Client: The target is a DUF2849 domain-containing protein from Alphaproteobacteria, possibly one domain of it: MALKIITANKVKNGAVVYLSAEKWSERINDSAVSSSEKEEKKLEEKAKKSVETQVVIDPYLIEVIQKNGNIVPTRYRELIRAKGPTTDPKLKKNN

The starting binder is a nanobody: QVQLQESGGGLVQAGGSLRLSCAASGTIYEIQLMGWYRQAPGKERELVAGIPNRGELYYADSVKSRFTISRDNAKNTVYLQMNSLKPEDTAVYYCAARVLGDGVRQYWGQGTQVTVSS

Predicted starting complex, target first:
Amino acid sequence: MALKIITANKVKNGAVVYLSAEKWSERINDSAVSSSEKEEKKLEEKAKKSVETQVVIDPYLIEVIQKNGNIVPTRYRELIRAKGPTTDPKLKKNN
Amino acid sequence: QVQLQESGGGLVQAGGSLRLSCAASGTIYEIQLMGWYRQAPGKERELVAGIPNRGELYYADSVKSRFTISRDNAKNTVYLQMNSLKPEDTAVYYCAARVLGDGVRQYWGQGTQVTVSS
């Protein structure tokens, strides 16, 4: 059974966020991980409520693995998305 | 780096219509989400409509059925058709884009004023 988490964007500032047990976090490792269809539906219901209350937009499930205590997306575009650099490129000069 | 240019704002009578445009230019890897925010005096900025690269369009409850967001992918341009305008729609409207490249970044336009008079 594939492990899945939910990602979305915060309405206020567009930040990439991940659904934890109670809140949305910018840290992917805070994610609530689903390992069954029943758990997926529970996460999706929580995400839907967050859209209805205008906390996030565009929530969706992504597949992950757990590696050395970290949650790692299996798709490249989601891995890039999880890097989460600063919103101001002038403050980050290292690559 | 992405630059966003809004146009189409102005003064309109209640019940009227306006169409806002937002053209994205510059170095663009992948635009995940474009949208329109608005900010009225004394209020927090709020998302009015969003058009993700995939998935469902977003509309704030206050503008559903009156506003329509659309996108011309060939021109990297997003439009907001605003019909049945009300005085409470008066605000500065900002285009925003979330871009996926070597990381994730949110870009903002400078804003365009929409004023709805009775």

Where does it sit?

Consultant: Numbering each chain sequentially, the binder's CDR1 and CDR3 loops meet a target helix carrying Arg77, Ile80 and Arg81. CDR2 lies against target Gln54, Ile57 and Asp58, while the framework and CDR3 reach the target stretch from Val11 to Val16. All structures and binding effects here are computed, so they are presumably reasonable guesses, not measurements.

Client: Binder Gly103 grazes target Ile80 and Pro85. Is Gly103→Val likely to make the binder stickier?

Consultant: No, likely unchanged. The variant's placement is uncertain, so valine's contacts are unknown.

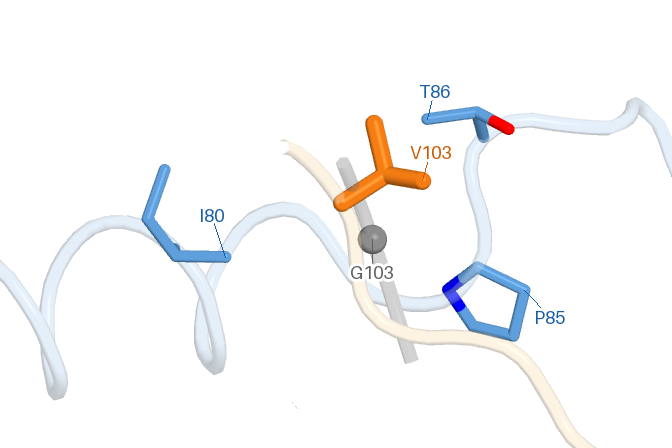
Gly103→Val near target Ile80, Pro85 and Thr86, with the old side chain gray, the new one orange and target residues blue. Here and below, any dashes link polar atoms that lie close in one sampled model; the text follows the consensus of the predictions, so the two can differ.

Client: Binder Tyr58 hydrogen-bonds to target Gln54 and rests against it and Ile57; binder Asp102 has no stable partner. Up, down or flat after Tyr58→Trp with Asp102→Asn?

Consultant: Predicted flat. Another aromatic ring may be tolerable at 58, but the pose is unreliable.

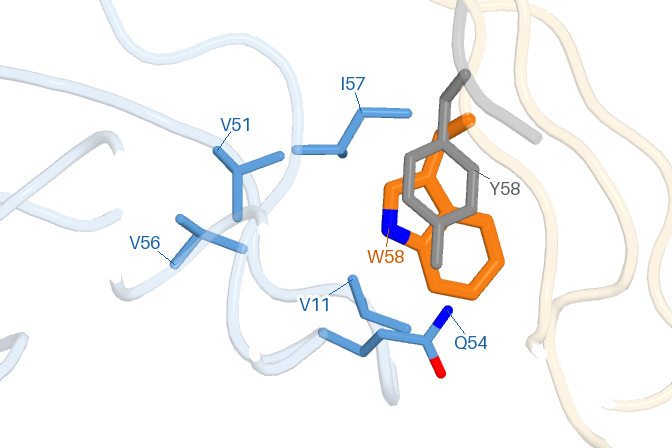
Tyr58→Trp near target Val11, Gln54 and Ile57.

Client: Binder Gln32 hydrogen-bonds to target Arg81. Can Gln32→Leu, with Asp102→Glu at that unpartnered position, out-bind the running best?

Consultant: No, a predicted tie. Leu32 lies against Arg81, and Glu102 skims target Ile80 and Lys83. Nonpolar contact may offset the lost hydrogen bond.

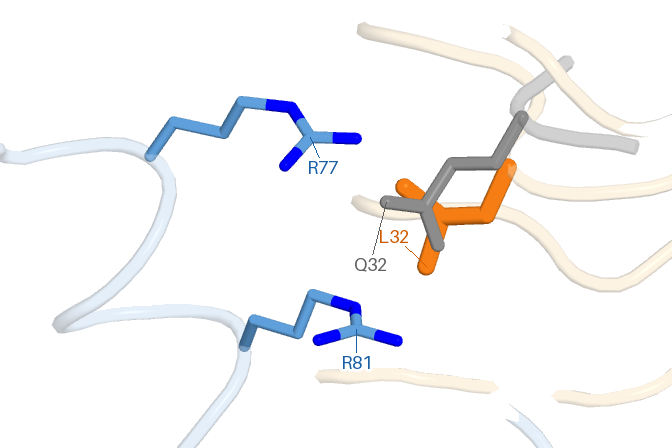
Gln32→Leu near target Arg77 and Arg81.

Client: Binder Arg98 leans on target Gly14 and hydrogen-bonds to its backbone. Say we make Arg98→His, plus Tyr58→Glu at the Gln54 and Ile57 contact. Gain, loss or no real change?

Consultant: A predicted loss, with no dependable pose. Histidine may lack arginine's reach, or charged glutamate may suit Ile57 poorly; this step cannot separate them.

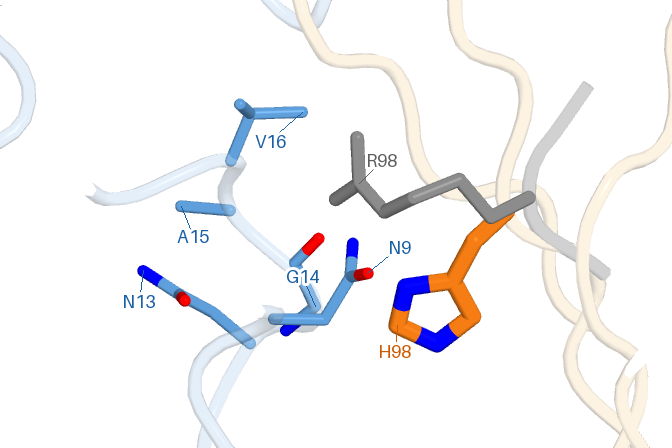
Arg98→His near target Asn13, Gly14 and Ala15.

Client: Binder Arg54 sits close to target Arg77, another positive charge. Is Arg54→Leu likely to help it stick?

Consultant: No, likely less sticky, and the placement is uncertain. Removing a repulsion sounds helpful, so the contacts don't explain this.

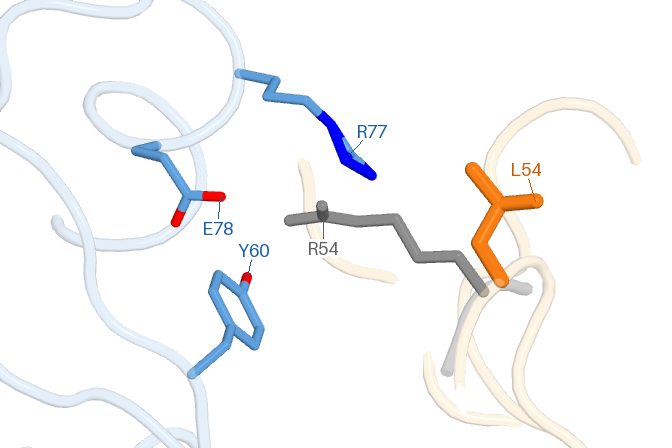
Arg54→Leu near target Tyr60, Arg77 and Glu78.

Client: Back to Gly103, at the edge of target Ile80 and Pro85. Up, down or flat after Gly103→Asn?

Consultant: Expected flat, again without a trustworthy pose. Neither this polar side chain nor valine appears to add anything.

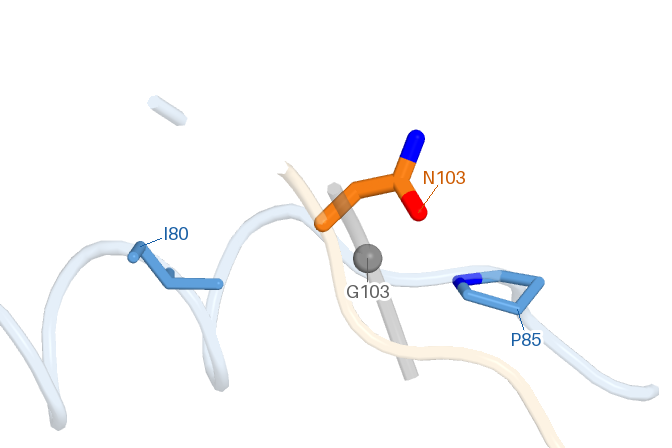
Gly103→Asn near target Ile80 and Pro85.

Client: Binder Leu33 contacts target Ile57, and Gln32 bonds to Arg81. Can Gln32→Pro with Leu33→Phe beat the running best?

Consultant: No, it is predicted to fall short, with its pose unresolved. Proline may distort the loop, or phenylalanine may crowd Ile57.

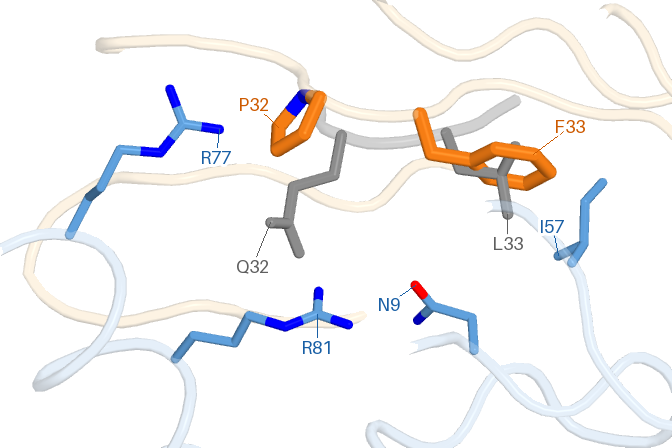
Gln32→Pro and Leu33→Phe near target Asn9, Ile57, Arg77 and Arg81.

Client: Say we combine Gln32→Ser, at the Arg81 bond, with Gly103→Met, beside Ile80 and Pro85. Gain, loss or neither?

Consultant: A modelled loss, with no reliable pose. Serine may be too short to reach Arg81, though methionine could also be responsible.

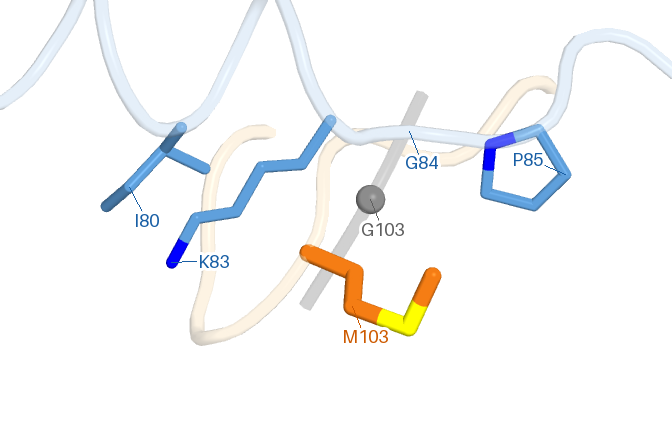
Gly103→Met near target Ile80, Lys83, Gly84 and Pro85.

Client: Binder Leu100 nestles against target Arg77, Ile80 and Arg81. Is Leu100→Trp likely to be stickier?

Consultant: No, likely less sticky. The pose is uncertain, but leucine plausibly fits between the isoleucine and the arginines' carbon chains, where tryptophan is too bulky.

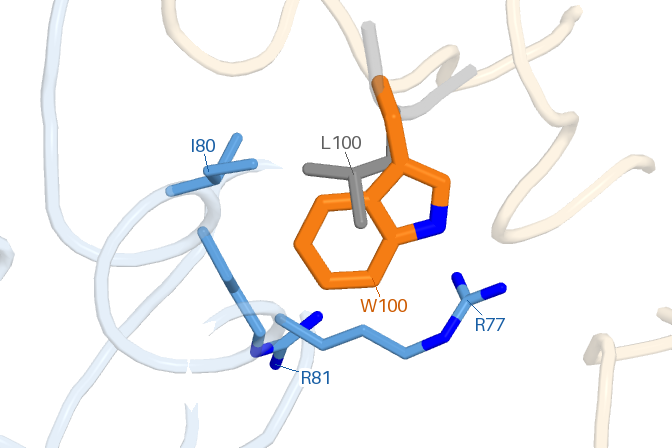
Leu100→Trp near target Arg77, Ile80 and Arg81.

Client: Binder Pro52 touches target Asp58, and Tyr58 meets Gln54 and Ile57. Up, down or flat after Pro52→Ala with Tyr58→Phe?

Consultant: Predicted up, and the pair becomes the running best. The binder shifts. Ala52 still touches Asp58, while Phe58 gives up the hydrogen bond but contacts target Val11 as well as Gln54 and Ile57. Binder Arg54 leaves Arg77 for Asp58, though binder Glu56 also brings a like charge near Asp58. Better nonpolar packing and Arg54's new surroundings may explain the gain, but neither mutation can take sole credit.

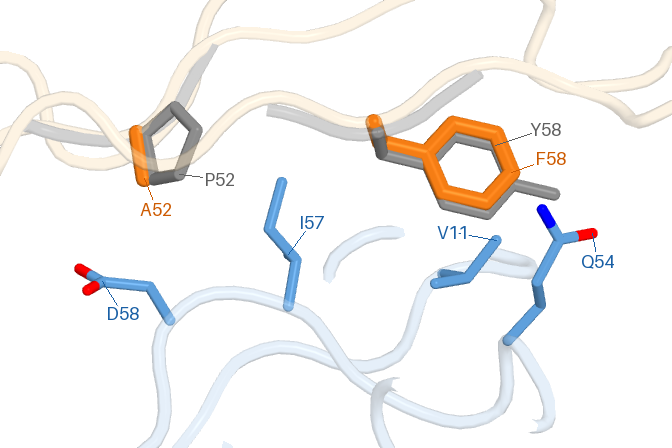
Pro52→Ala and Tyr58→Phe near target Val11, Gln54, Ile57 and Asp58.

Client: Arg98 now bonds to the backbone of target Asn13 and Gly14 and touches Ala15. Can Arg98→Ala, with Phe58→Val at the Val11 and Ile57 patch, out-bind the running best?

Consultant: No, it is predicted to fall far short, with no credible pose. Both side chains shrink, probably giving up backbone bonds and ring packing together.

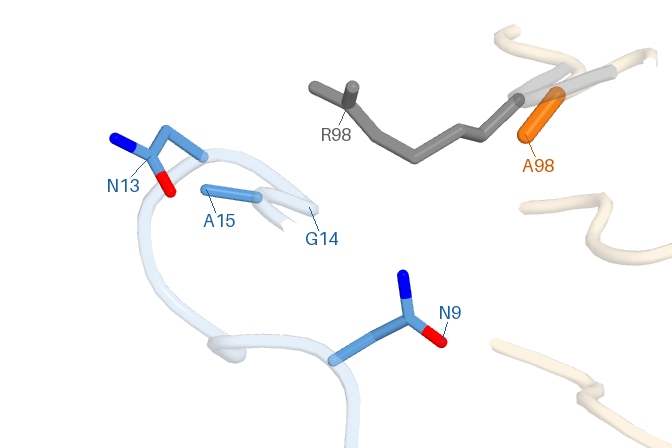
Arg98→Ala near target Asn9, Asn13, Gly14 and Ala15.

Client: Binder Val104 has no lasting target contact in the current pose. Say we introduce Val104→Gln. Gain, loss or no real change?

Consultant: A predicted gain, and we carry it forward. Gln104 lies against target Ala15 and Val16 and hydrogen-bonds to Val16's backbone, so its extra reach and amide likely suit this strand. Binder Thr27 also picks up target Lys92, and binder Gly101 forms a backbone bond with target Thr86.

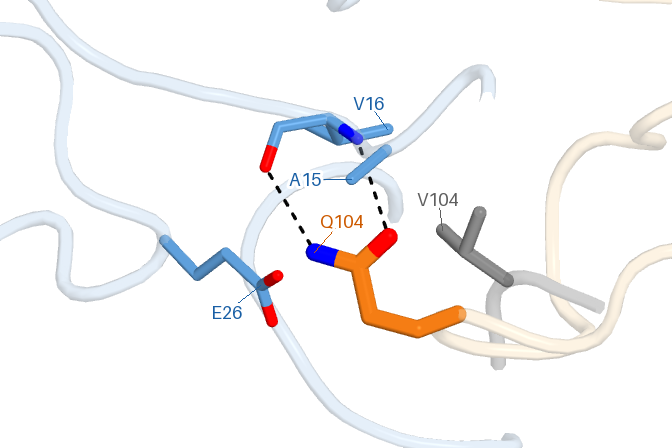
Val104→Gln near target Ala15, Val16 and Glu26.

Client: Binder Ile28 touches target Asn95, and binder Asn53 brushes Asp58, Tyr60 and Arg77. Is Ile28→Trp with Asn53→Ser likely to be stickier?

Consultant: Yes, likely stickier, and both join the running best. Trp28 rests on Asn95 and makes backbone hydrogen bonds with it and target Lys93. Binder Thr27 gains target Asn94, while Ser53 only skims Arg77. A closer hold on the target's tail may be the reason, though the mutations aren't tested apart.

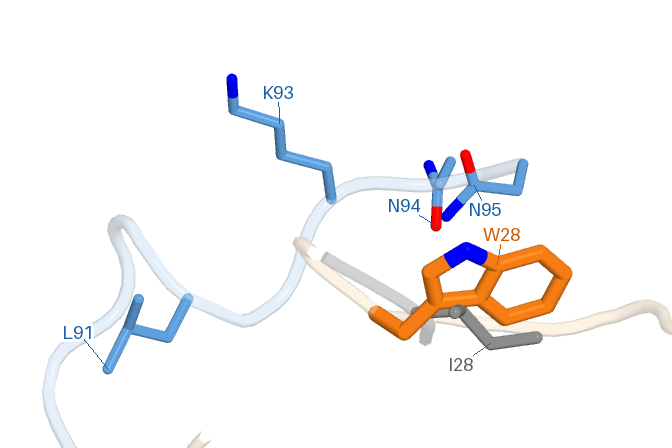
Ile28→Trp near target Leu91, Lys93, Asn94 and Asn95.

Client: Gln32 still bonds to Arg81, and Gly103 lightly touches target Lys83, Gly84 and Pro85. Up, down or flat after Gln32→Asn with Gly103→Val?

Consultant: Predicted sharply down. Asn32 bonds to target Asn9 and Arg81, Val103 finds no stable partner, and Gln104 gains Pro85. But binder Gly26 and Thr27 lose their contacts with the tail, Lys93 to Asn95, which may be the cost. Valine looks neutral in the starting design, but that doesn't clear it in this one.

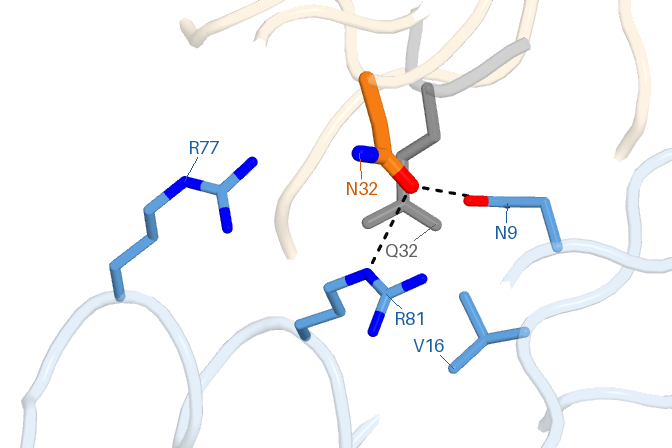
Gln32→Asn near target Asn9, Val16, Arg77 and Arg81.

Client: Phe58 covers target Val11, Gln54 and Ile57, and Gln104 holds Ala15 and Val16. Can Phe58→Tyr with Gln104→Ile beat the running best?

Consultant: No, it is expected to fall far short. Tyr58 keeps the same neighbors, but Ile104 leaves the strand for target Gly84, and the same tail contacts disappear. Isoleucine's side chain cannot hydrogen-bond, which suggests position 104 matters, without excluding an effect from tyrosine.

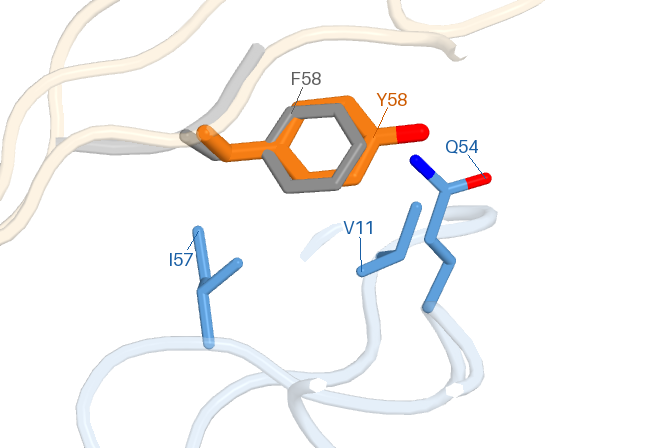
Phe58→Tyr near target Val11, Gln54 and Ile57.

Client: Binder Glu30 forms a salt bridge with target Arg77, and Asp102 now forms one with target Lys92. Say we make Glu30→Gln and Asp102→Phe. Gain, loss or neither?

Consultant: A predicted loss. The binder shifts, Gln30 hydrogen-bonds to Arg77, and Phe102 only grazes Ile80 and Lys83. Binder Tyr29 gains target Arg77 and Ile80, and binder Tyr37 gains target Lys12, but Gly26 and Thr27 again release the tail. The new packing apparently cannot repay that and two lost salt bridges.

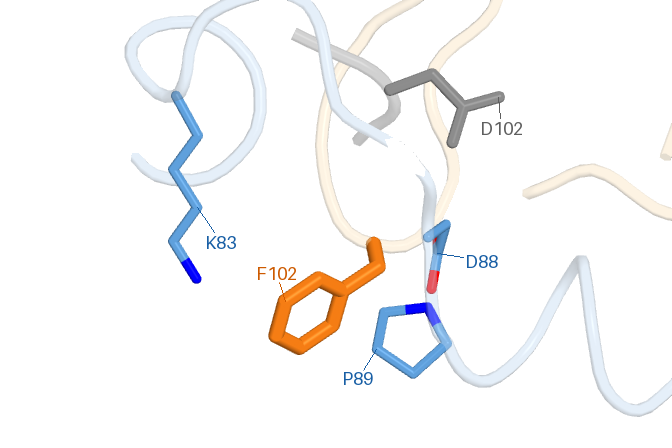
Asp102→Phe near target Lys83, Asp88 and Pro89.

Client: Which design comes out best overall?

Consultant: The one carrying Ile28→Trp, Pro52→Ala, Asn53→Ser, Tyr58→Phe and Val104→Gln. It is predicted to bind far better than the start, with a confidently modelled interface.

Its sequence is: QVQLQESGGGLVQAGGSLRLSCAASGTWYEIQLMGWYRQAPGKERELVAGIASRGELFYADSVKSRFTISRDNAKNTVYLQMNSLKPEDTAVYYCAARVLGDGQRQYWGQGTQVTVSS

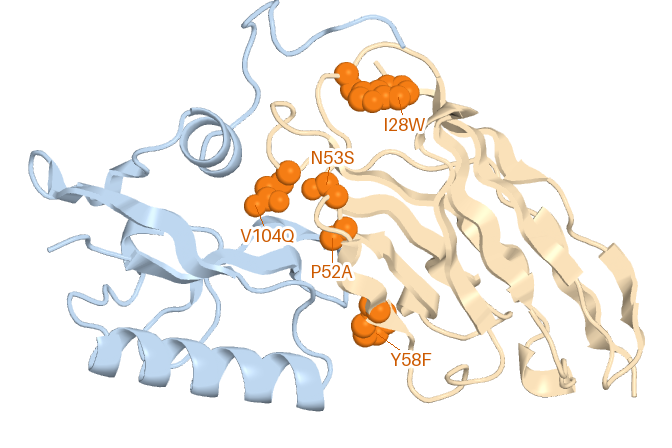
The final complex, target pale blue and binder pale orange, with side chains that differ from the start as orange spheres.

Client: So what does this target want from a binder?

Consultant: The predictions favor long polar side chains that reach its exposed backbone: binder Arg98 at target Asn13 and Gly14, and Gln104 at Val16. They favor nonpolar packing of the right size, with Phe58 over target Val11 and Ile57, and Leu100 against the helix. Charges are paired, binder Glu30 with Arg77, Asp102 with Lys92 and Arg54 with Asp58, while Gln32 bonds to Arg81. Binder residues 26 to 29, including Trp28, hold the target's tail, largely through backbone bonds.

Single mutations support glutamine over valine at 104 and argue against tryptophan at 100 or leucine at 54. More tentatively, since the evidence comes from pairs, the predictions favor avoiding shorter side chains at 32 and 98, loss of the ring at 58, neutralized acids at 30 and 102, and changes that loosen the tail.